The binder covers one face of a β-sheet and its adjoining loops in a DUF3558 domain-containing protein from Streptomyces. This surface mixes valines and leucines with serines, arginines and aspartates.

Target sequence: MNTPTTRKTAAVALAAAGLLSLAGCSGGGREYAVPHRICDVPMPGSVVEPLLPDGEKLHQSRRLIDDDGTVTGCQTVVVDGPLAVSVDITELDEPLTEDDRHSSLESLEHARNVHMSGTHWAVQGDNRLHLSTPCGTKAADSLSFRFSFAEKAEGAEVTRDTTLRFAKEFVQGEKKKEGCTVR

The starting binder, a 70-residue helical miniprotein: MREEIRELGALVADGLQERYRQRGIDPEDVYYNLADPFVADPLKKFIAEKYGANPDEVIEAMKAYLKARQ

Structure prediction before any mutation:
């Protein structure tokens, strides 16, 4: 009966589910709702939720990249708290090279090559992931992505599995948003 | 906190906010972006190289300066 009145809400139809979500965050946990869009890409809540640190509120924003405008940077942070996820997306005239892959293997902590369907290559470290993938438009033959996730943040389950699952979904969603013609 | 570090934090924060403005990005987001190593790591390098100052101290000063202005 005493449901919150925010207009946003599937909460009207699913008030009990919303309340259960809040109750599940007791003990200094996550007090904000799981977003279903990250950097303006629709994302399944089940893929996002494991990466979210404890805290009261999220803030999503763009960030400055000191490039010629071919790079888009965006982040999701806990207000007055840690990063949840940050992404750089670069439009490229040609794929990142083998030298770029090796550079990623050298720079990321405990880095290894990983398989991601539809990518030229992907390199995963402890809480970062870099990749190159085809796109096939005039503006972007390919895209590269750099992901950073929470490091040692309470409440977040940042693992190689959770971050890889997130990256797979995000890359697919971003390719749709960009209008890429190649899978 | 030393006054020199506070002044440097304000200087760097103001500069970064102006760059955000020029690129059409909300300058208030500088504060939030400092939690992001994609922002913080190159900024630390810049602070150390350009000013010879402790980057962690300057970034904390930037955070305090920006927070106070919210």
């Amino acid at each position: 009966m005493n449901t919150p009145t925010t207009r946003k809400t599937a909460a009207v139809a699913l008030a009990a589910a919303g309340l259960l979500s809040l109750a599940g965050c007791s003990g200094g946990g996550r007090e904000y709702a799981v977003p279903h869009r990250i950097c303006d890409v629709p994302m399944p809540g089940s893929v996002v939720e494991p990466l979210l640190p404890d805290g009261e509120k999220l803030h999503q924003s763009r960030r400055l990249i000191d490039d010629d405008g071919t790079v888009t940077g965006c982040q999701t942070v806990v207000v007055d708290g840690p990063l949840a996820v940050s992404v750089d997306i670069t439009e490229l005239d040609e794929p990142l090279t083998e030298d770029d892959r090796h550079s990623s293997l050298e720079s990321l902590e405990h880095a290894r090559n990983v398989h991601m369907s539809g990518t030229h290559w992907a390199v995963q470290g402890d809480n970062r992931l870099h990749l190159s993938t085809p796109c096939g438009t005039k503006a972007a033959d390919s895209l590269s992505f750099r992901f950073s996730f929470a490091e040692k943040a309470e409440g977040a389950e940042v693992t190689r599995d959770t971050t890889l699952r997130f990256a797979k979904e995000f890359v697919q969603g971003e390719k749709k948003k960009e209008g890429c013609t190649v899978r | 906190m030393r006054e020199e570090i506070r002044e440097l934090g304000a200087l760097v924060a103001d500069g970064l906010q102006e760059r955000y403005r020029q690129r059409g990005i909300d300058p208030e987001d500088v504060y939030y972006n400092l939690a992001d190593p994609f922002v913080a790591d190159p900024l630390k390098k810049f602070i150390a190289e350009k000013y010879g100052a402790n980057p962690d101290e300057v970034i904390e000063a930037m955070k305090a300066y920006l927070k106070a202005r919210q």

All structures and binding outcomes here are computer predictions rather than measurements. Each mutant is compared with the parent sequence, the best design up to that point.

## Mutant 1

Y20->R/Y31->R replaces a first-helix tyrosine resting on target L64 and a second-helix tyrosine hydrogen-bonded to target D80. Owing to these replacements, the predicted complex weakens. R20 reaches the backbone of target R62 and R31 pairs with D80, but binder K67 loses its own salt bridge there. The new polar contacts probably fail to repay those lost.

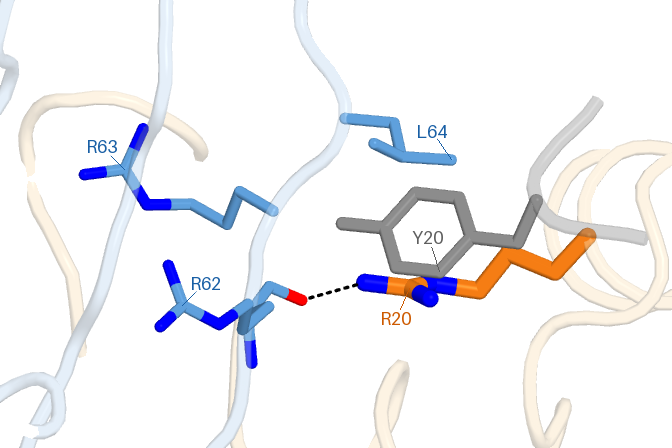
Y20->R near target R62, R63 and L64, with the old side chain gray, the new one orange and target residues blue. In every panel, a dashed line is a polar contact in that particular model; the description keeps to bonds found in a majority of the models.

## Mutant 2

A35->G/V39->A trims a second-helix alanine grazing target V77 and L83, and a third-helix valine lying against target R63. The outcome is a less stable modelled complex. G35 makes no lasting contact and A39 only brushes R63. Lost packing is a likely cause, and glycine may also loosen the helix.

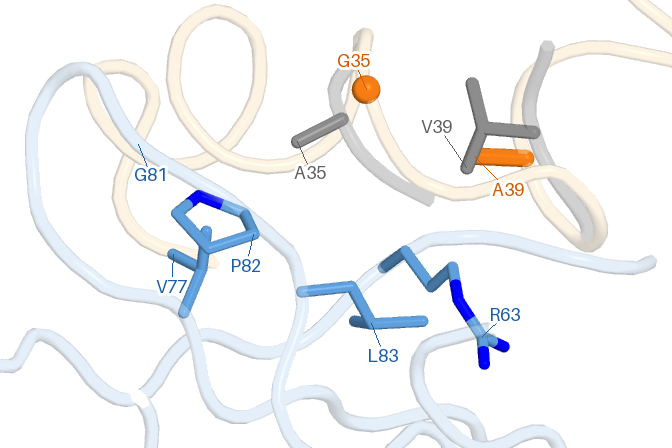
V39->A and A35->G near target R63, V77 and L83.

## Mutant 3

R19->Q/Y31->F/D41->N alters the partners of target L64 and D66, D80, and R128, respectively. In the model, this appears to compromise binding severely. No reliable placement emerges, perhaps because two salt bridges and a hydrogen bond are given up together.

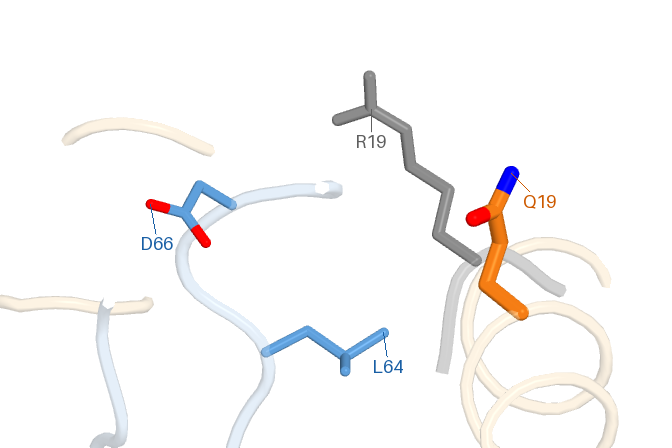
R19->Q near target L64 and D66.

## Mutant 4

Y32->F/N33->A changes two second-helix neighbors: the tyrosine covers target H59, V77 and V79, while the asparagine bonds to target S61 and touches R63. With this pair, the predicted complex strengthens. F32 keeps the same partners, and A33 just grazes target Q75. Burying fewer polar groups may help, as may alanine's preference for helices. Both replacements enter the parent sequence.

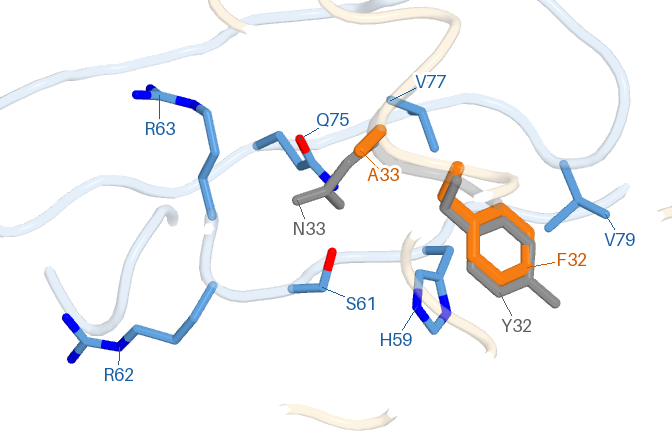
Y32->F and N33->A near target H59, S61, R63, V77 and V79.

## Mutant 5

F32->I/K67->R replaces the ring over target H59, V77 and V79 and the fourth-helix lysine paired with target D80. The change is predicted to destabilize the complex. I32 touches the same residues, but R67 scarcely reaches D80. Either the faded salt bridge or the exchange of a flat ring for a branched chain could be responsible.

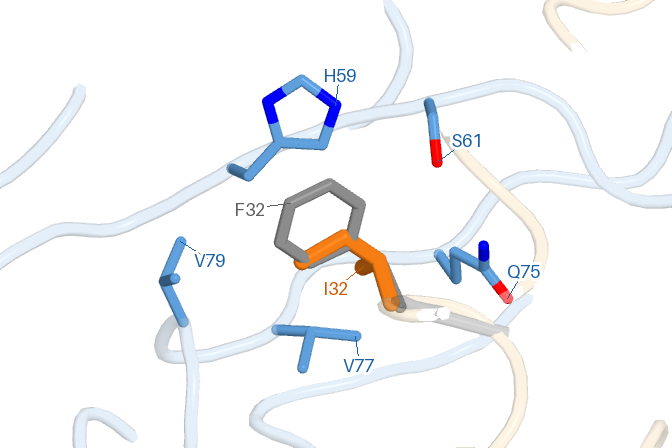
F32->I near target H59, V77 and V79.

## Mutant 6

Y20->F/D36->S alters the tyrosine on target L64 and a loop aspartate that pairs with target R63, touches L83 and bonds to S86. Computed binding appears to improve. F20 shifts to R63, while S36 keeps the S86 bond. Binder A35 and P37 settle against target V77 and R128, respectively, so a smaller loop residue may permit closer seating. Both replacements are carried forward.

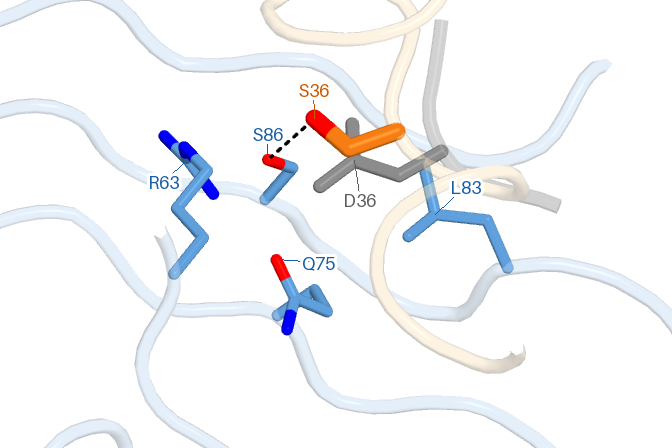
D36->S near target R63, L83 and S86.

## Mutant 7

D29->Q/D41->W replaces a second-helix aspartate bonded to target H59 and touching S61, and the third-helix aspartate paired with target R128. Owing to this pair, the modelled complex weakens sharply and has no dependable arrangement. Tryptophan is bulky and cannot form the salt bridge, though the glutamine may share the blame.

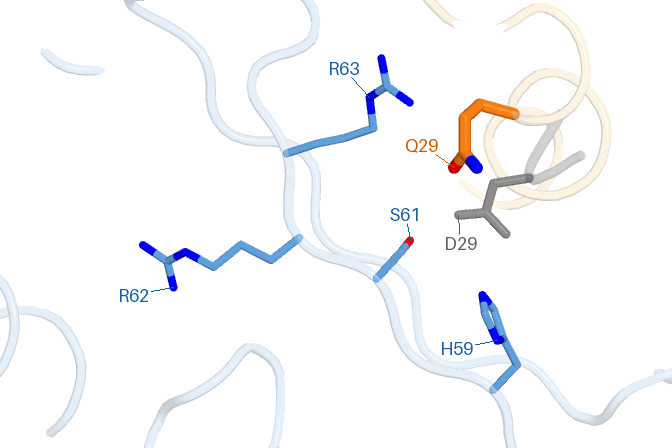
D29->Q near target H59, S61, R62 and R63.

## Mutant 8

D29->F/Y31->F/F38->I changes the hydrogen-bond partners of target H59 and D80, plus a third-helix ring lying across target S86 to D88 and R146 to S148. The predicted outcome is a heavily destabilized complex, with no trustworthy binding geometry. Isoleucine probably cannot span both strands, but the missing hydrogen bonds could matter too.

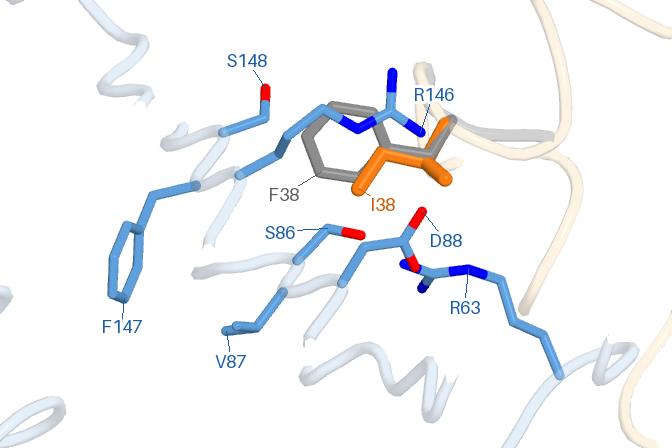
F38->I, overlaid on the earlier design's pose, near target S86, D88, R146 and S148.

## Mutant 9

F20->Y/I25->M/V39->F changes three residues touching target R63, of which the loop isoleucine also meets L64. The trio appears to boost predicted binding. The restored Y20 rests on L64 and bonds to its backbone, M25 stretches along target R62 to L64, and F39 lies against R63. Fuller coverage of this segment plausibly helps, since arginine offers a good surface for nonpolar packing. All three join the parent sequence.

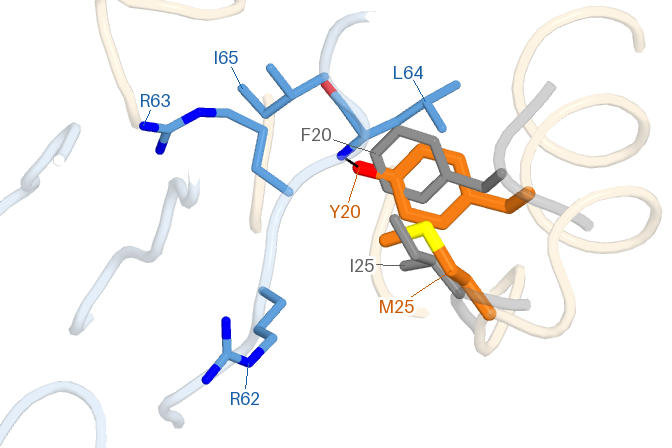
I25->M and F20->Y near target R62, R63, L64 and I65.

## Mutant 10

D29->P/S36->H/F39->M replaces the partner of target H59, the serine now bonded to target R63 and S86, and the ring on R63. With these replacements, the computed complex weakens greatly and cannot be placed with confidence. Proline may distort the second helix, and histidine may crowd the loop.

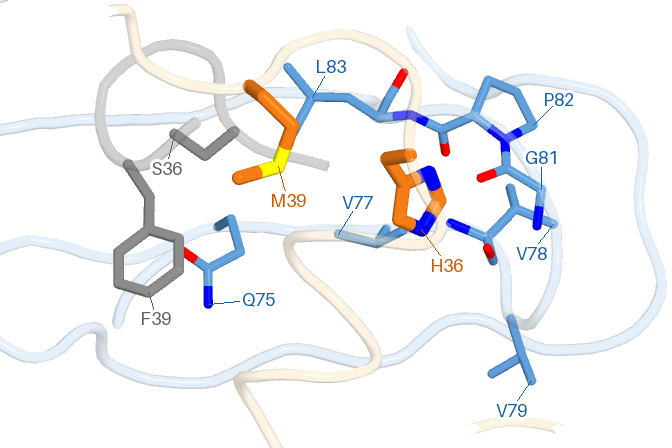
S36->H and F39->M, overlaid on the earlier design's pose, with target Q75, V77, V79 and L83.

## Mutant 11

F32->Y/S36->D reverts the ring on target H59 and V79 and the serine bonded to target R63 and S86. This leaves the predicted complex essentially unchanged. Y32 adds target V77 and D36 regains the R63 salt bridge, while binder P37 trades target R128 and S148 for L83. Gains and losses seem to balance, and the parent sequence stays.

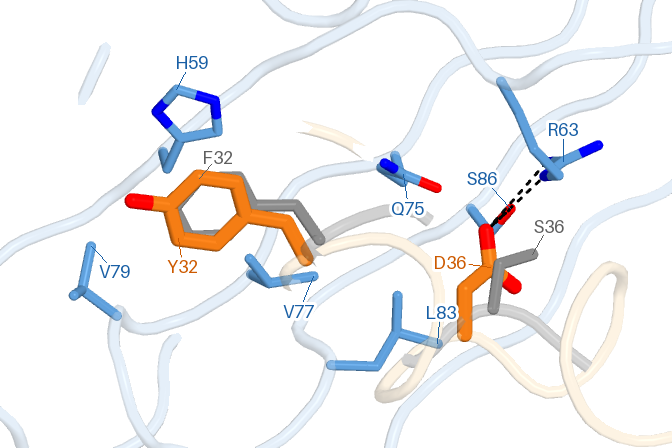
S36->D and F32->Y near target H59, R63, V77 and S86.

## Mutant 12

A33->D/A35->M enlarges two alanines resting on target R63 and V77, respectively. Modelled binding appears badly compromised. D33 bonds to target S61 and Q75, and M35 stays on V77, but binder Y20 and Y31 lose their holds on target L64 and D80. Extra bulk at the center may displace the edges of the interface.

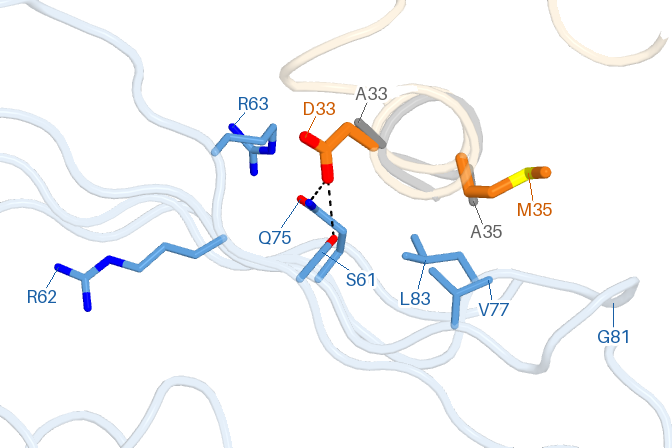
A33->D and A35->M near target S61, R63, Q75 and V77.

## Mutant 13

R23->E/F32->I/F39->I replaces a first-helix arginine on target L64 and the rings on target H59/V79 and R63. Owing to these changes, the predicted complex weakens drastically, with no credible docking. Both isoleucines sacrifice flat surface, and E23 may be repelled by nearby target aspartates such as D66.

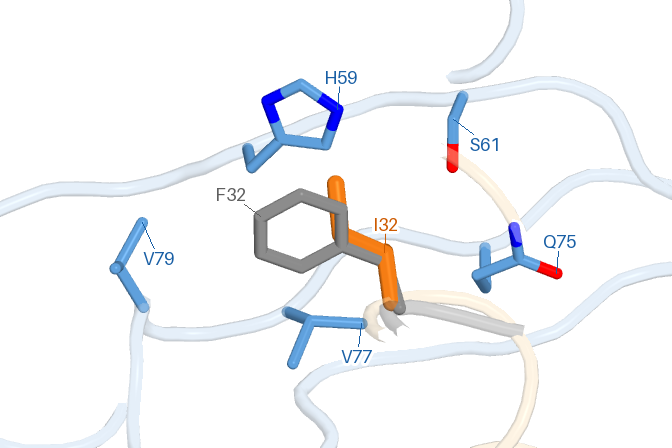
F32->I, overlaid on the earlier design's pose, near target H59, V77 and V79.

## Mutant 14

D29->I/S36->D changes the aspartate contacting target H59 and S61 and the serine bonded to target R63 and S86. The outcome is a modelled complex about as stable as before, and the parent sequence stands. I29 keeps only S61, while D36 pairs with R63. The H59 hydrogen bond therefore seems dispensable, at least here.

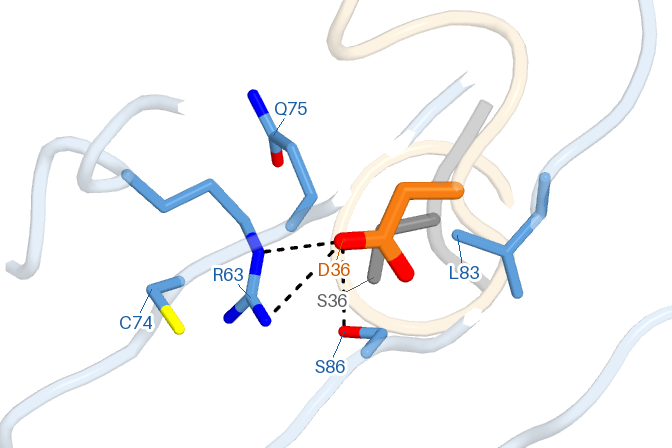
S36->D near target R63, Q75, L83 and S86.

## Mutant 15

M25->F/Y31->N/A35->M alters the residues contacting target R62 to L64, D80 and V77, respectively. Predicted binding appears to suffer heavily, and no convincing complex forms. A35->M recurs from mutant 12, which suggests crowding near V77, although it is never tested alone.

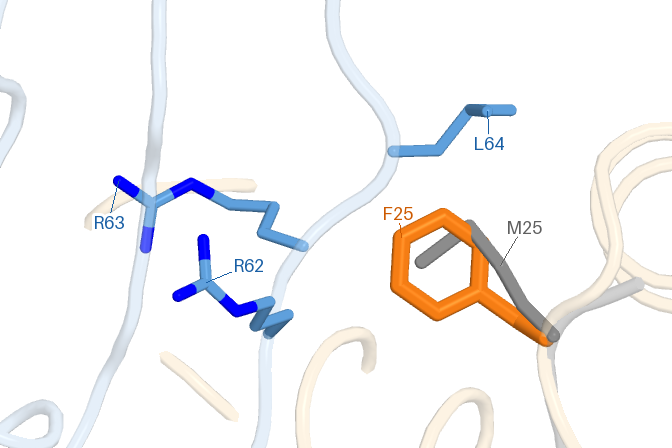
M25->F, overlaid on the earlier design's pose, near target R62, R63 and L64.

## Mutant 16

Y31->H/F32->Y changes the hydrogen-bond partner of target D80 and the ring on target H59 and V79. With this pair, the computed complex stays about as strong, and neither replacement is kept. H31 has no persistent contact, while Y32 adds target V77. The D80 bond appears expendable in this setting.

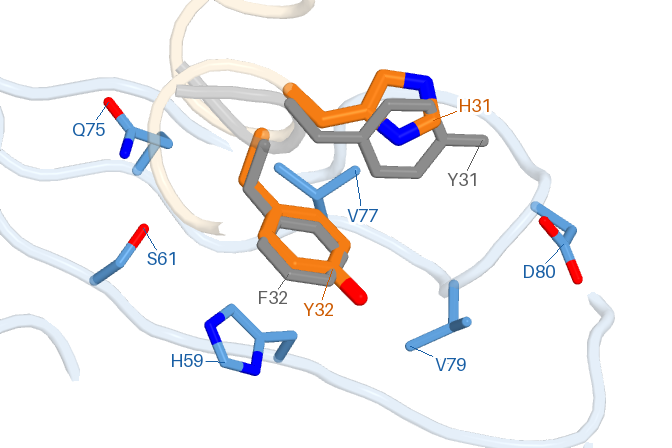
F32->Y and Y31->H near target H59, V77, V79 and D80.

## Mutant 17

D41->N/K67->E changes the aspartate paired with target R128 and the lysine, now only grazing target D80. The predicted outcome is a strongly destabilized complex. N41 hardly reaches R128, and E67 puts negative charge beside D80. A lost attraction and a new repulsion probably combine.

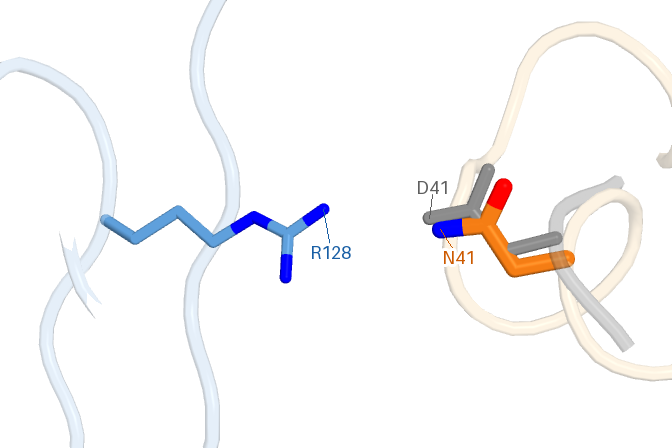
D41->N near target R128.

## The resulting interface

The best design is mutant 9, whose predicted binding far exceeds that of the starting binder. Its net replacements are I25->M/Y32->F/N33->A/D36->S/V39->F.

Final sequence: MREEIRELGALVADGLQERYRQRGMDPEDVYFALASPFFADPLKKFIAEKYGANPDEVIEAMKAYLKARQ

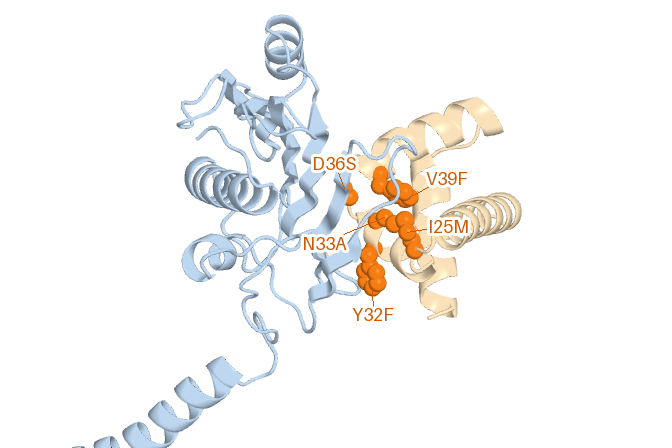
The whole final complex, with the target pale blue, the binder pale orange and side chains that differ from the start as orange spheres.

The predictions favor covering target R62 to L64 with binder Y20, M25 and F39, supported by R19 and R23. On the sheet, they favor an aromatic ring at binder position 32, over target H59 and V79, and retention of the broadly packed binder F38. Binder positions 33 and 35 suit alanine, while 36 accepts serine or aspartate, both bonding to target S86.

Binder D41 is worth keeping opposite target R128, since every mutant lacking it is predicted to bind far worse, whereas the hydrogen bonds from binder positions 29 and 31 can each be spared in some settings. The predictions argue against isoleucine in place of the interface rings, glycine or methionine at binder position 35, and negative charge near target D80. Because every mutant combines replacements, these single-position preferences remain inferences.